# A two-helix minibinder against an NTF2 family protein

The starting design was a 65-residue minibinder that laid two helices across a nuclear transport factor 2 (NTF2) family protein from Alcaligenaceae. Every structure and binding outcome described here was predicted by computation, not measured.

Target sequence: MMTTTSHFDCLEVVYGFFDALDTNAHDRALALFAEDGVWERQGKALEGHAAIKAALDARSPQRRTFHAILNPVVSLRGENQATVRFYLMAYEAHLDQDTPQPLAPIGIRRCEDRLVHDGQAWRIARKSSQAHLPAGR

Starting binder: GIELDEDDRRMIALLIRNYERSLERIDEYGPSPAADEISDVLAGEVVYQIRRVLRRAAERQAARQ

Folding the sequences together gives this model.
């Protein structure tokens, strides 16, 4: 069952995660994951809030990132599950110098967020991505 | 004209809010070729997504005839 409300809520989770990540709002980013959620990154699966929190806390406060989400597509799977597939243009900057470092591209990734509704809110059950262009990066 | 329901208006508001917040974050990094690229790409994306909302609303309205 797809509704405009479910589509809105799923997009809000995806946008909200990258906004939280890019502003170092680690508690907000963590809260968007289901309690047993999985974040796949750098060839590893970070399972559960403890592992995800540790990865967020390990980010350097001098490293800033920006993620542009492009062409997201929401697909509902039953009443309380969804997937959001999107392309992601990623950028980084470093603020630990006297002269501001400009944003530089990291790459383009093809992404999928699997979402679950827990009765109160949509949460990320699994976040995954793969290098899109150039291949293998 | 095209009639927007409450969900359409919420979706458009979300898209604009996300766009505006993204521009605020980009401004923190100062001028650069990447910042220009991101601004252009995000402007295109937000317009594209709003047009999709309007198109869907027009299709719903036409289907009620």
């Amino acid at each position: 069952m797809m509704t405009t409300t479910s589509h809105f809520d799923c997009l809000e989770v995806v946008y909200g995660f990258f906004d939280a990540l890019d502003t170092n709002a680690h508690d907000r980013a963590l809260a968007l994951f289901a309690e047993d959620g999985v974040w796949e990154r750098q060839g590893k699966a970070l399972e559960g809030h403890a592992a995800i929190k540790a990865a967020l806390d390990a980010r350097s406060p001098q490293r800033r990132t920006f993620h542009a989400i492009l062409n997201p597509v929401v697909s509902l799977r039953g009443e309380n599950q969804a997937t959001v597939r999107f392309y992601l243009m990623a950028y980084e900057a470093h603020l630990d110098q006297d002269t501001p470092q400009p944003l530089a591209p990291i790459g383009i990734r093809r992404c999928e967020d699997r979402l679950v509704h827990d009765g109160q809110a949509w949460r990320i059950a699994r976040k995954s991505s793969q290098a899109h262009l150039p291949a293998g990066r | 004209g095209i009639e927007l329901d409450e969900d359409d208006r919420r979706m458009i508001a979300l898209l604009i809010r996300n766009y505006e917040r993204s521009l605020e974050r980009i401004d923190e990094y100062g001028p650069s070729p990447a910042a220009d690229e991101i601004s252009d790409v995000l402007a295109g994306e937000v317009v594209y997504q709003i047009r999709r909302v309007l198109r869907r609303a027009a299709e719903r309205q036409a289907a009620r005839q």

Helix 1 of the binder ran along a helical stretch of the target. Binder M11, L14, L15 and N18 covered a patch formed by target H7, F8, L11 and Y15, while binder R10, R17, R21 and R25 formed salt bridges with target D9, E12, D19 and D22. The end of helix 1 and the face of helix 2 lay over the target's strands, around F66, L70, M89 and Y91, and reached its loop residue L103.

Each variant was built from the best design so far, called the reference, and compared with it. All mutations were in the binder.

## R10->Y + R25->A

There was reason to expect that R10->Y + R25->A made binding much weaker. R10 had lain against target F8 and paired with D9, while R25 had bridged to target D19 and D22 and touched T23 and F66. The variant could not be placed reliably on the target. Losing positive charge opposite an acidic surface is a plausible cause, but the share of each mutation was unknown.

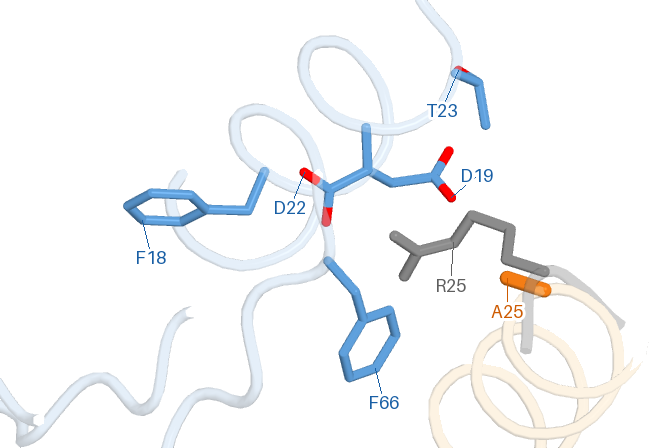
R25->A beside target D19, D22, T23 and F66, with the old side chain in gray, the new one in orange and target residues in blue. Here and below, any dashes link polar atoms that lie close in one sampled model; the text counts only contacts that most of the models share.

## R10->K

The predicted affinity with R10->K was essentially unaltered. Lysine kept the contact with target F8 but lost the salt bridge to D9, which suggests that this ion pair contributed little. The reference kept its arginine.

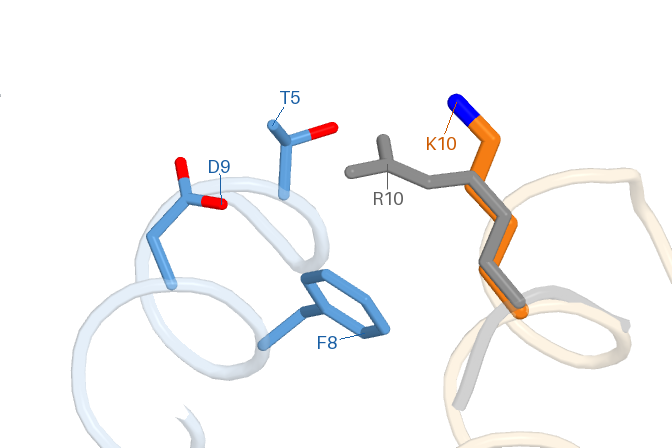
R10->K with target T5, F8 and D9.

## N18->V

Swapped into the reference, N18->V boosted predicted binding. Both asparagine and valine rested against target Y15, and elsewhere binder L42 lost touch with target F66. The gain therefore came without a new partner, perhaps because a nonpolar side chain suits an aromatic ring better than an amide that must shed water. This variant became the reference.

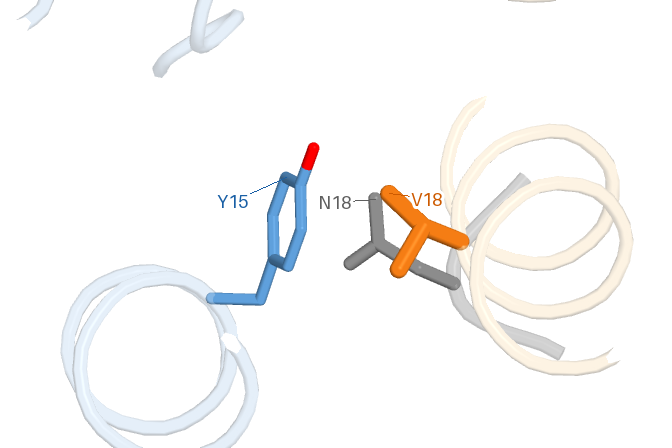
N18->V next to target Y15.

## E45->P

With E45->P swapped in, the design ended up a far weaker binder in the prediction. The glutamate had leaned on target L70 and hydrogen-bonded to the backbone of N71, whereas the proline variant had no dependable bound structure. Proline cannot make that side-chain bond and, lacking a backbone NH, probably also disturbed helix 2.

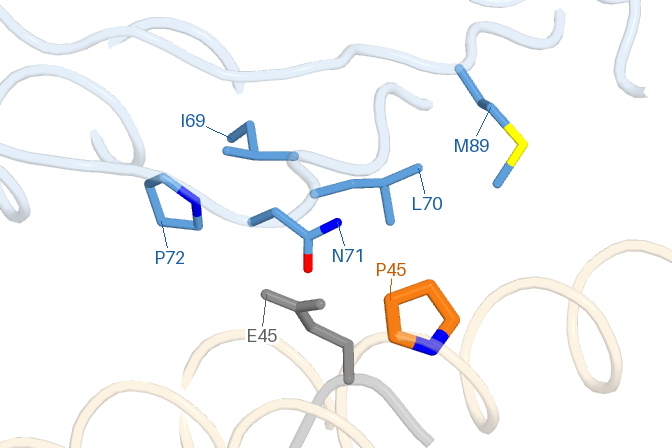
E45->P among target I69, L70, N71, P72 and M89.

## D7->E + A13->G

There was reason to expect stronger binding from D7->E + A13->G. In the reference, D7 touched target T4 but no longer made the starting design's hydrogen bond to T5. The longer glutamate kept T4 and restored that bond. Position 13 had no lasting target contact as either alanine or glycine. The extra reach at position 7 is a tempting explanation, but neither mutation was tested alone. Both were carried forward.

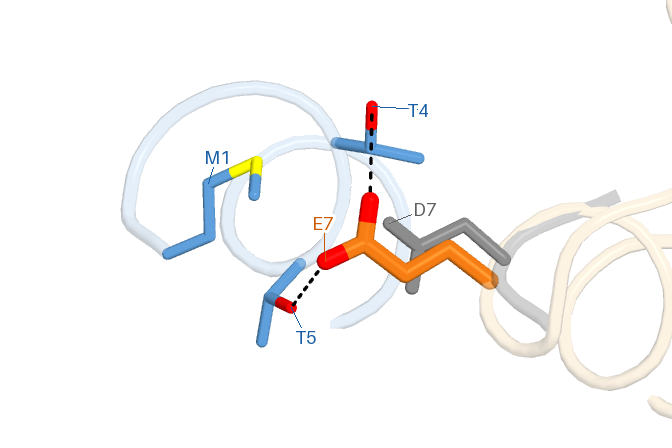
D7->E near target M1, T4 and T5.

## E7->Y + R25->A

Predicted affinity was severely compromised by E7->Y + R25->A. E7 had engaged target T4 and T5, and R25, by now without its salt bridges, had lain against target T23 and F66. No trustworthy complex emerged for the variant. R25->A had now appeared in two large losses, which cast suspicion on it, although each time it came with another mutation.

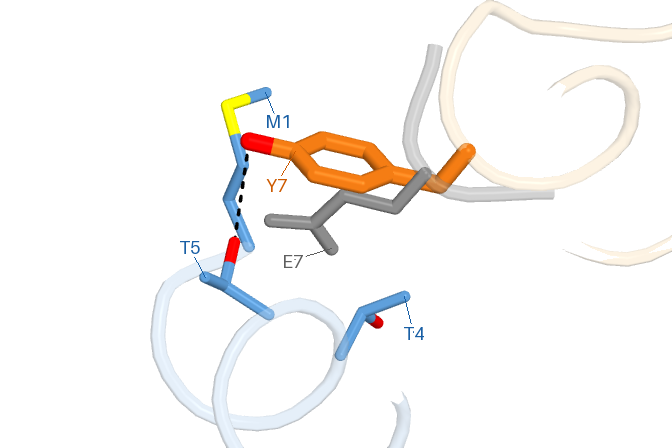
E7->Y near target M1, T4 and T5.

## E7->S + V18->G

Introduced into the reference, E7->S + V18->G greatly impaired modelled binding. The reference had used these positions to contact target T4, T5 and Y15, and the variant's placement was too uncertain to read new contacts. Serine may be too short to reach T5, while glycine leaves no side chain to cover Y15 and tends to loosen a helix. Either or both could have been responsible.

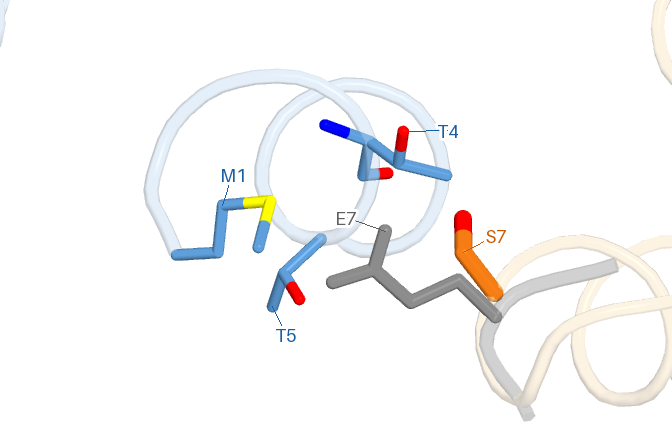
E7->S, with the variant laid onto the earlier design's pose, near target M1, T4 and T5.

## Y29->M

Swapping in Y29->M gave a weaker predicted binder. The tyrosine had spread across target R64, A93, P100 and L103. Methionine retained R64 and L103 and picked up F66, but let go of A93 and P100. Binder R25 also gained a contact with target D22. A broad, rigid ring seems to fill this junction of strands and loop better than a flexible chain.

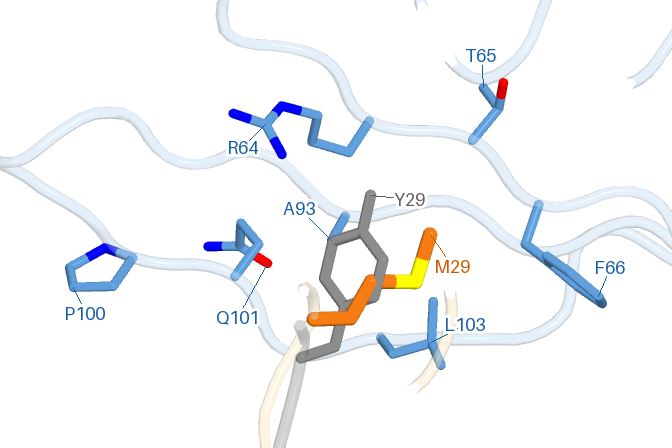
Y29->M among target R64, F66, A93, P100 and L103.

## R10->V + R25->D

There were grounds to expect much weaker binding from R10->V + R25->D. The arginines had rested on target F8 and on T23 and F66, respectively, and the variant found no convincing way to sit. Aspartate at position 25 would bring negative charge close to target D19 and D22, making repulsion a reasonable inference. The short, branched valine may have cost something too.

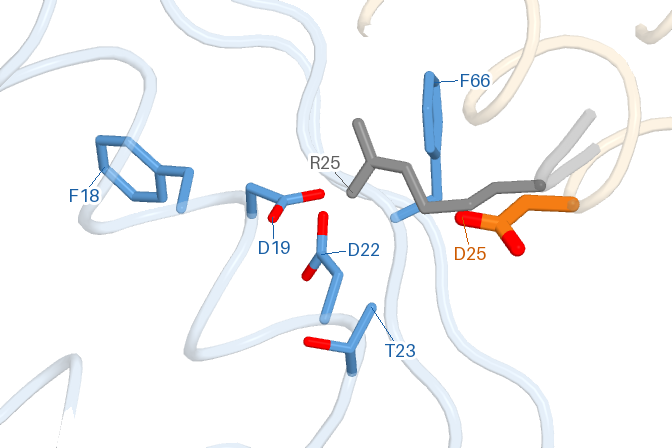
R25->D beside target D19, D22, T23 and F66.

## E37->A + V41->S

For E37->A + V41->S, computed affinity was heavily compromised. E37 had touched target M89 and hydrogen-bonded to Y91, while V41 had covered target L70 and M89. The variant's binding mode was unresolved. Together the mutations removed a hydrogen-bond acceptor and put a small polar group opposite a greasy patch, which probably undermined the hold of helix 2 on the strands.

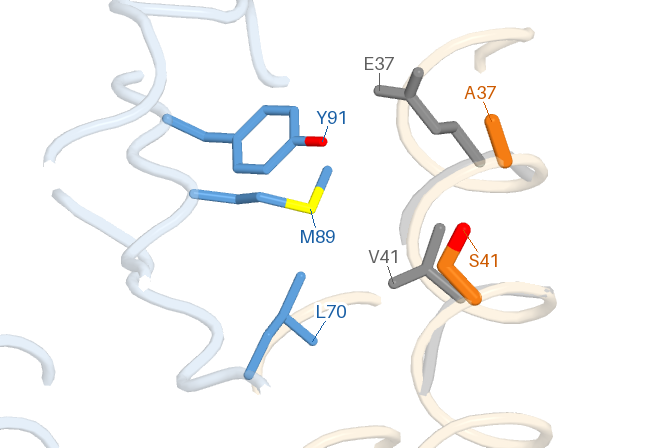
E37->A + V41->S, with the variant laid onto the earlier design's pose, opposite target L70, M89 and Y91.

## I26->V

Placed in the reference, I26->V impaired predicted binding. Isoleucine had spanned target F66 and L103, but valine, one carbon shorter, reached only F66. Since both are hydrophobic and branched, the loss most likely came down to reach.

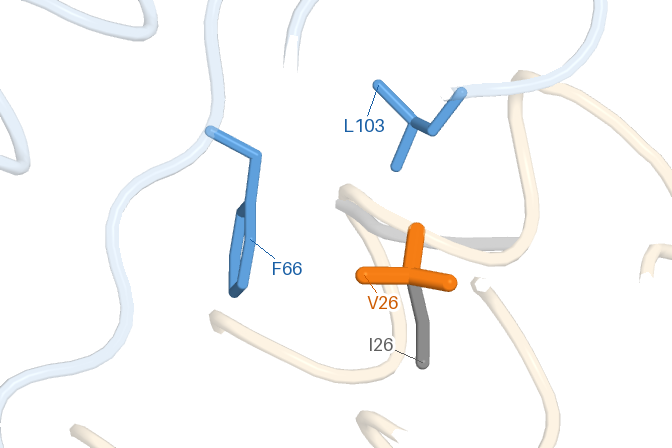
I26->V with target F66 and L103.

## M11->Y + A34->F

With M11->Y + A34->F, the design came out a far weaker binder in the model. M11 had nestled among target H7, F8 and L11, and tyrosine gave up H7. A34 had fitted against target Y91 and L103, whereas phenylalanine lay against A104 and P105 instead.

The neighbours adjusted as well. Binder Y29 lost target A93 but gained contact with T65, including a hydrogen bond to its backbone. Binder S32 bonded to the backbone of target L103, and binder E37 lost its bond to target Y91. This looked like bulky rings forcing a poorer fit, though the blame could not be divided between them.

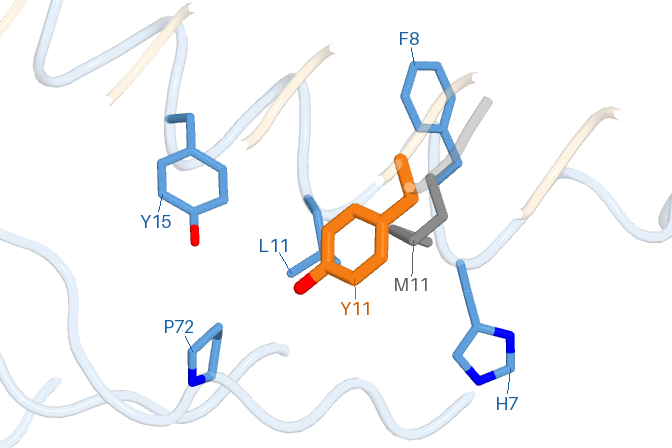
M11->Y among target H7, F8, L11, Y15 and P72.

## Y48->E

There was reason to expect that Y48->E weakened binding. The tyrosine had only grazed target N71, and glutamate made no persistent contact, while binder L15 gained one with target Y15. These small shifts do not explain the loss.

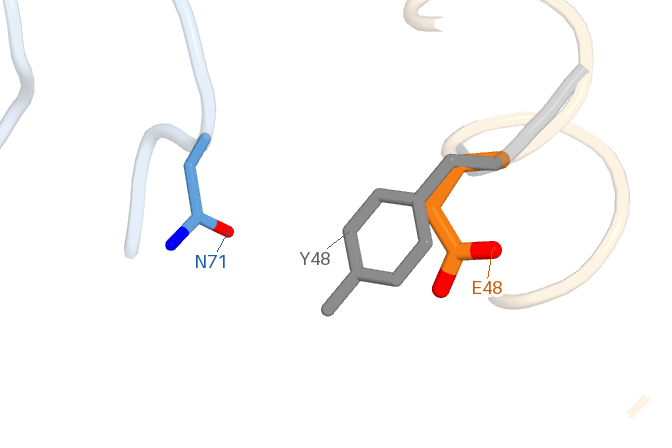
Y48->E near target N71.

## R25->H

Predicted affinity was compromised with R25->H. Histidine touched target T23 and F66 just as arginine had, so the contacts alone gave no explanation. Being shorter and mostly uncharged, it may have complemented the nearby target D19 and D22 less well.

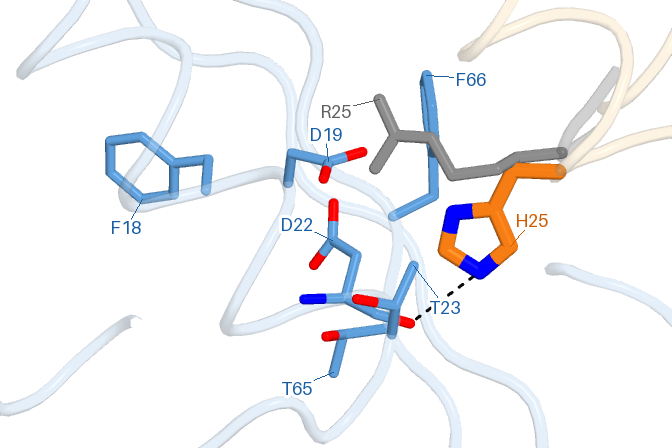
R25->H beside target D19, D22, T23 and F66.

## R25->K

Swapped into the reference, R25->K strengthened predicted binding. Lysine gave up target T23, kept F66, lay against D22 and formed salt bridges with D19 and D22, which the arginine in this reference had not been making. Its flexible chain apparently delivered the charge to the acids while still covering the ring. A preference for a long, positive side chain would also fit the losses with histidine and in the variants containing alanine or aspartate. This variant became the reference.

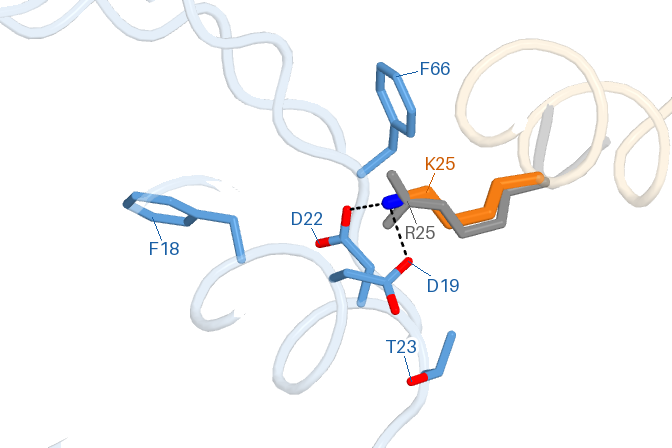
R25->K beside target D19, D22, T23 and F66.

## A34->G

Swapping in A34->G left a weaker predicted binder. The alanine methyl had sat against target Y91 and L103, while glycine merely brushed L103. Binder P33 gained contact with target P102 and a backbone hydrogen bond to L103, and binder I38 also reached L103. However, binder I26 lost L103, and binder E37 lost both target M89 and its bond to Y91. With the earlier phenylalanine variant, this suggested a snug space suited to a methyl group, although glycine may also have loosened helix 2.

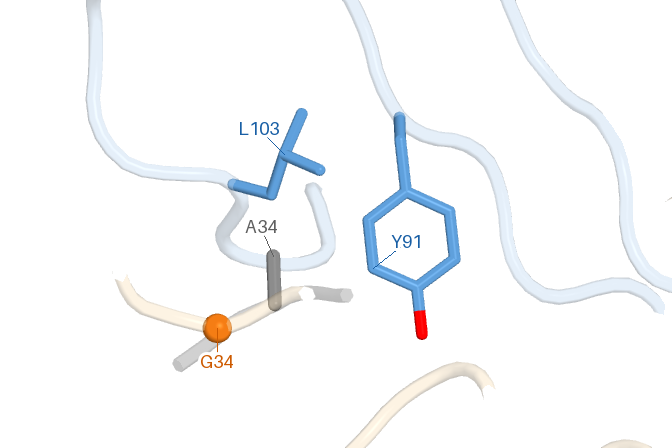
A34->G with target Y91 and L103.

## The final design

The best design overall carried D7->E + A13->G + N18->V + R25->K. It was predicted to bind far better than the starting design, with a confidently modelled interface. Its E7 still touched target T4 but no longer bonded to T5, a reason not to lean heavily on that hydrogen bond.

Final binder: GIELDEEDRRMIGLLIRVYERSLEKIDEYGPSPAADEISDVLAGEVVYQIRRVLRRAAERQAARQ

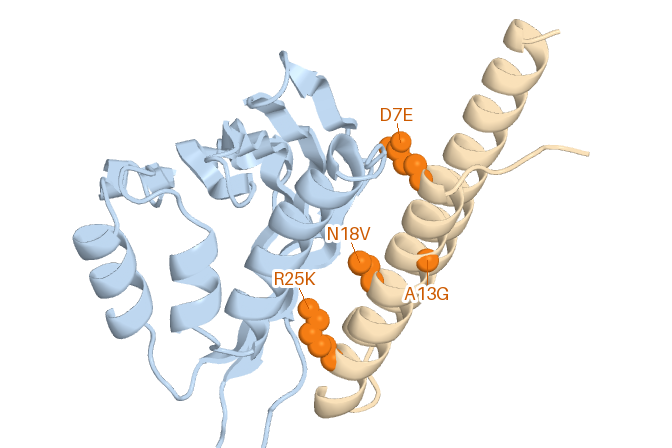
The whole final complex, with the target in pale blue, the binder in pale orange and the side chains that differ from the start as orange spheres.

## What this target wants from a binder

Along the target's helical stretch, the predictions favored a nonpolar face, with valine at binder position 18 against target Y15, alongside binder M11 and L14. They favored positive charge opposite the target's acids, most clearly lysine at position 25 facing D19 and D22. Binder R17 and R21 also formed salt bridges but were never varied, and position 10 accepted arginine or lysine. Glutamate at 7 and glycine at 13 were supported only as a pair.

Over the strands and loop, the predictions favored close fit: isoleucine at binder position 26 to span target F66 and L103, an aromatic ring at 29, and alanine at 34. They also favored keeping binder E37 and V41, tested only together, against target L70, M89 and Y91, as well as binder E45 and, for unclear reasons, Y48.

The changes to avoid, by these predictions, were removing or reversing the charge at position 25, trimming the side chains at 26 and 34, putting proline at 45, and crowding positions 11 and 34 together with large rings.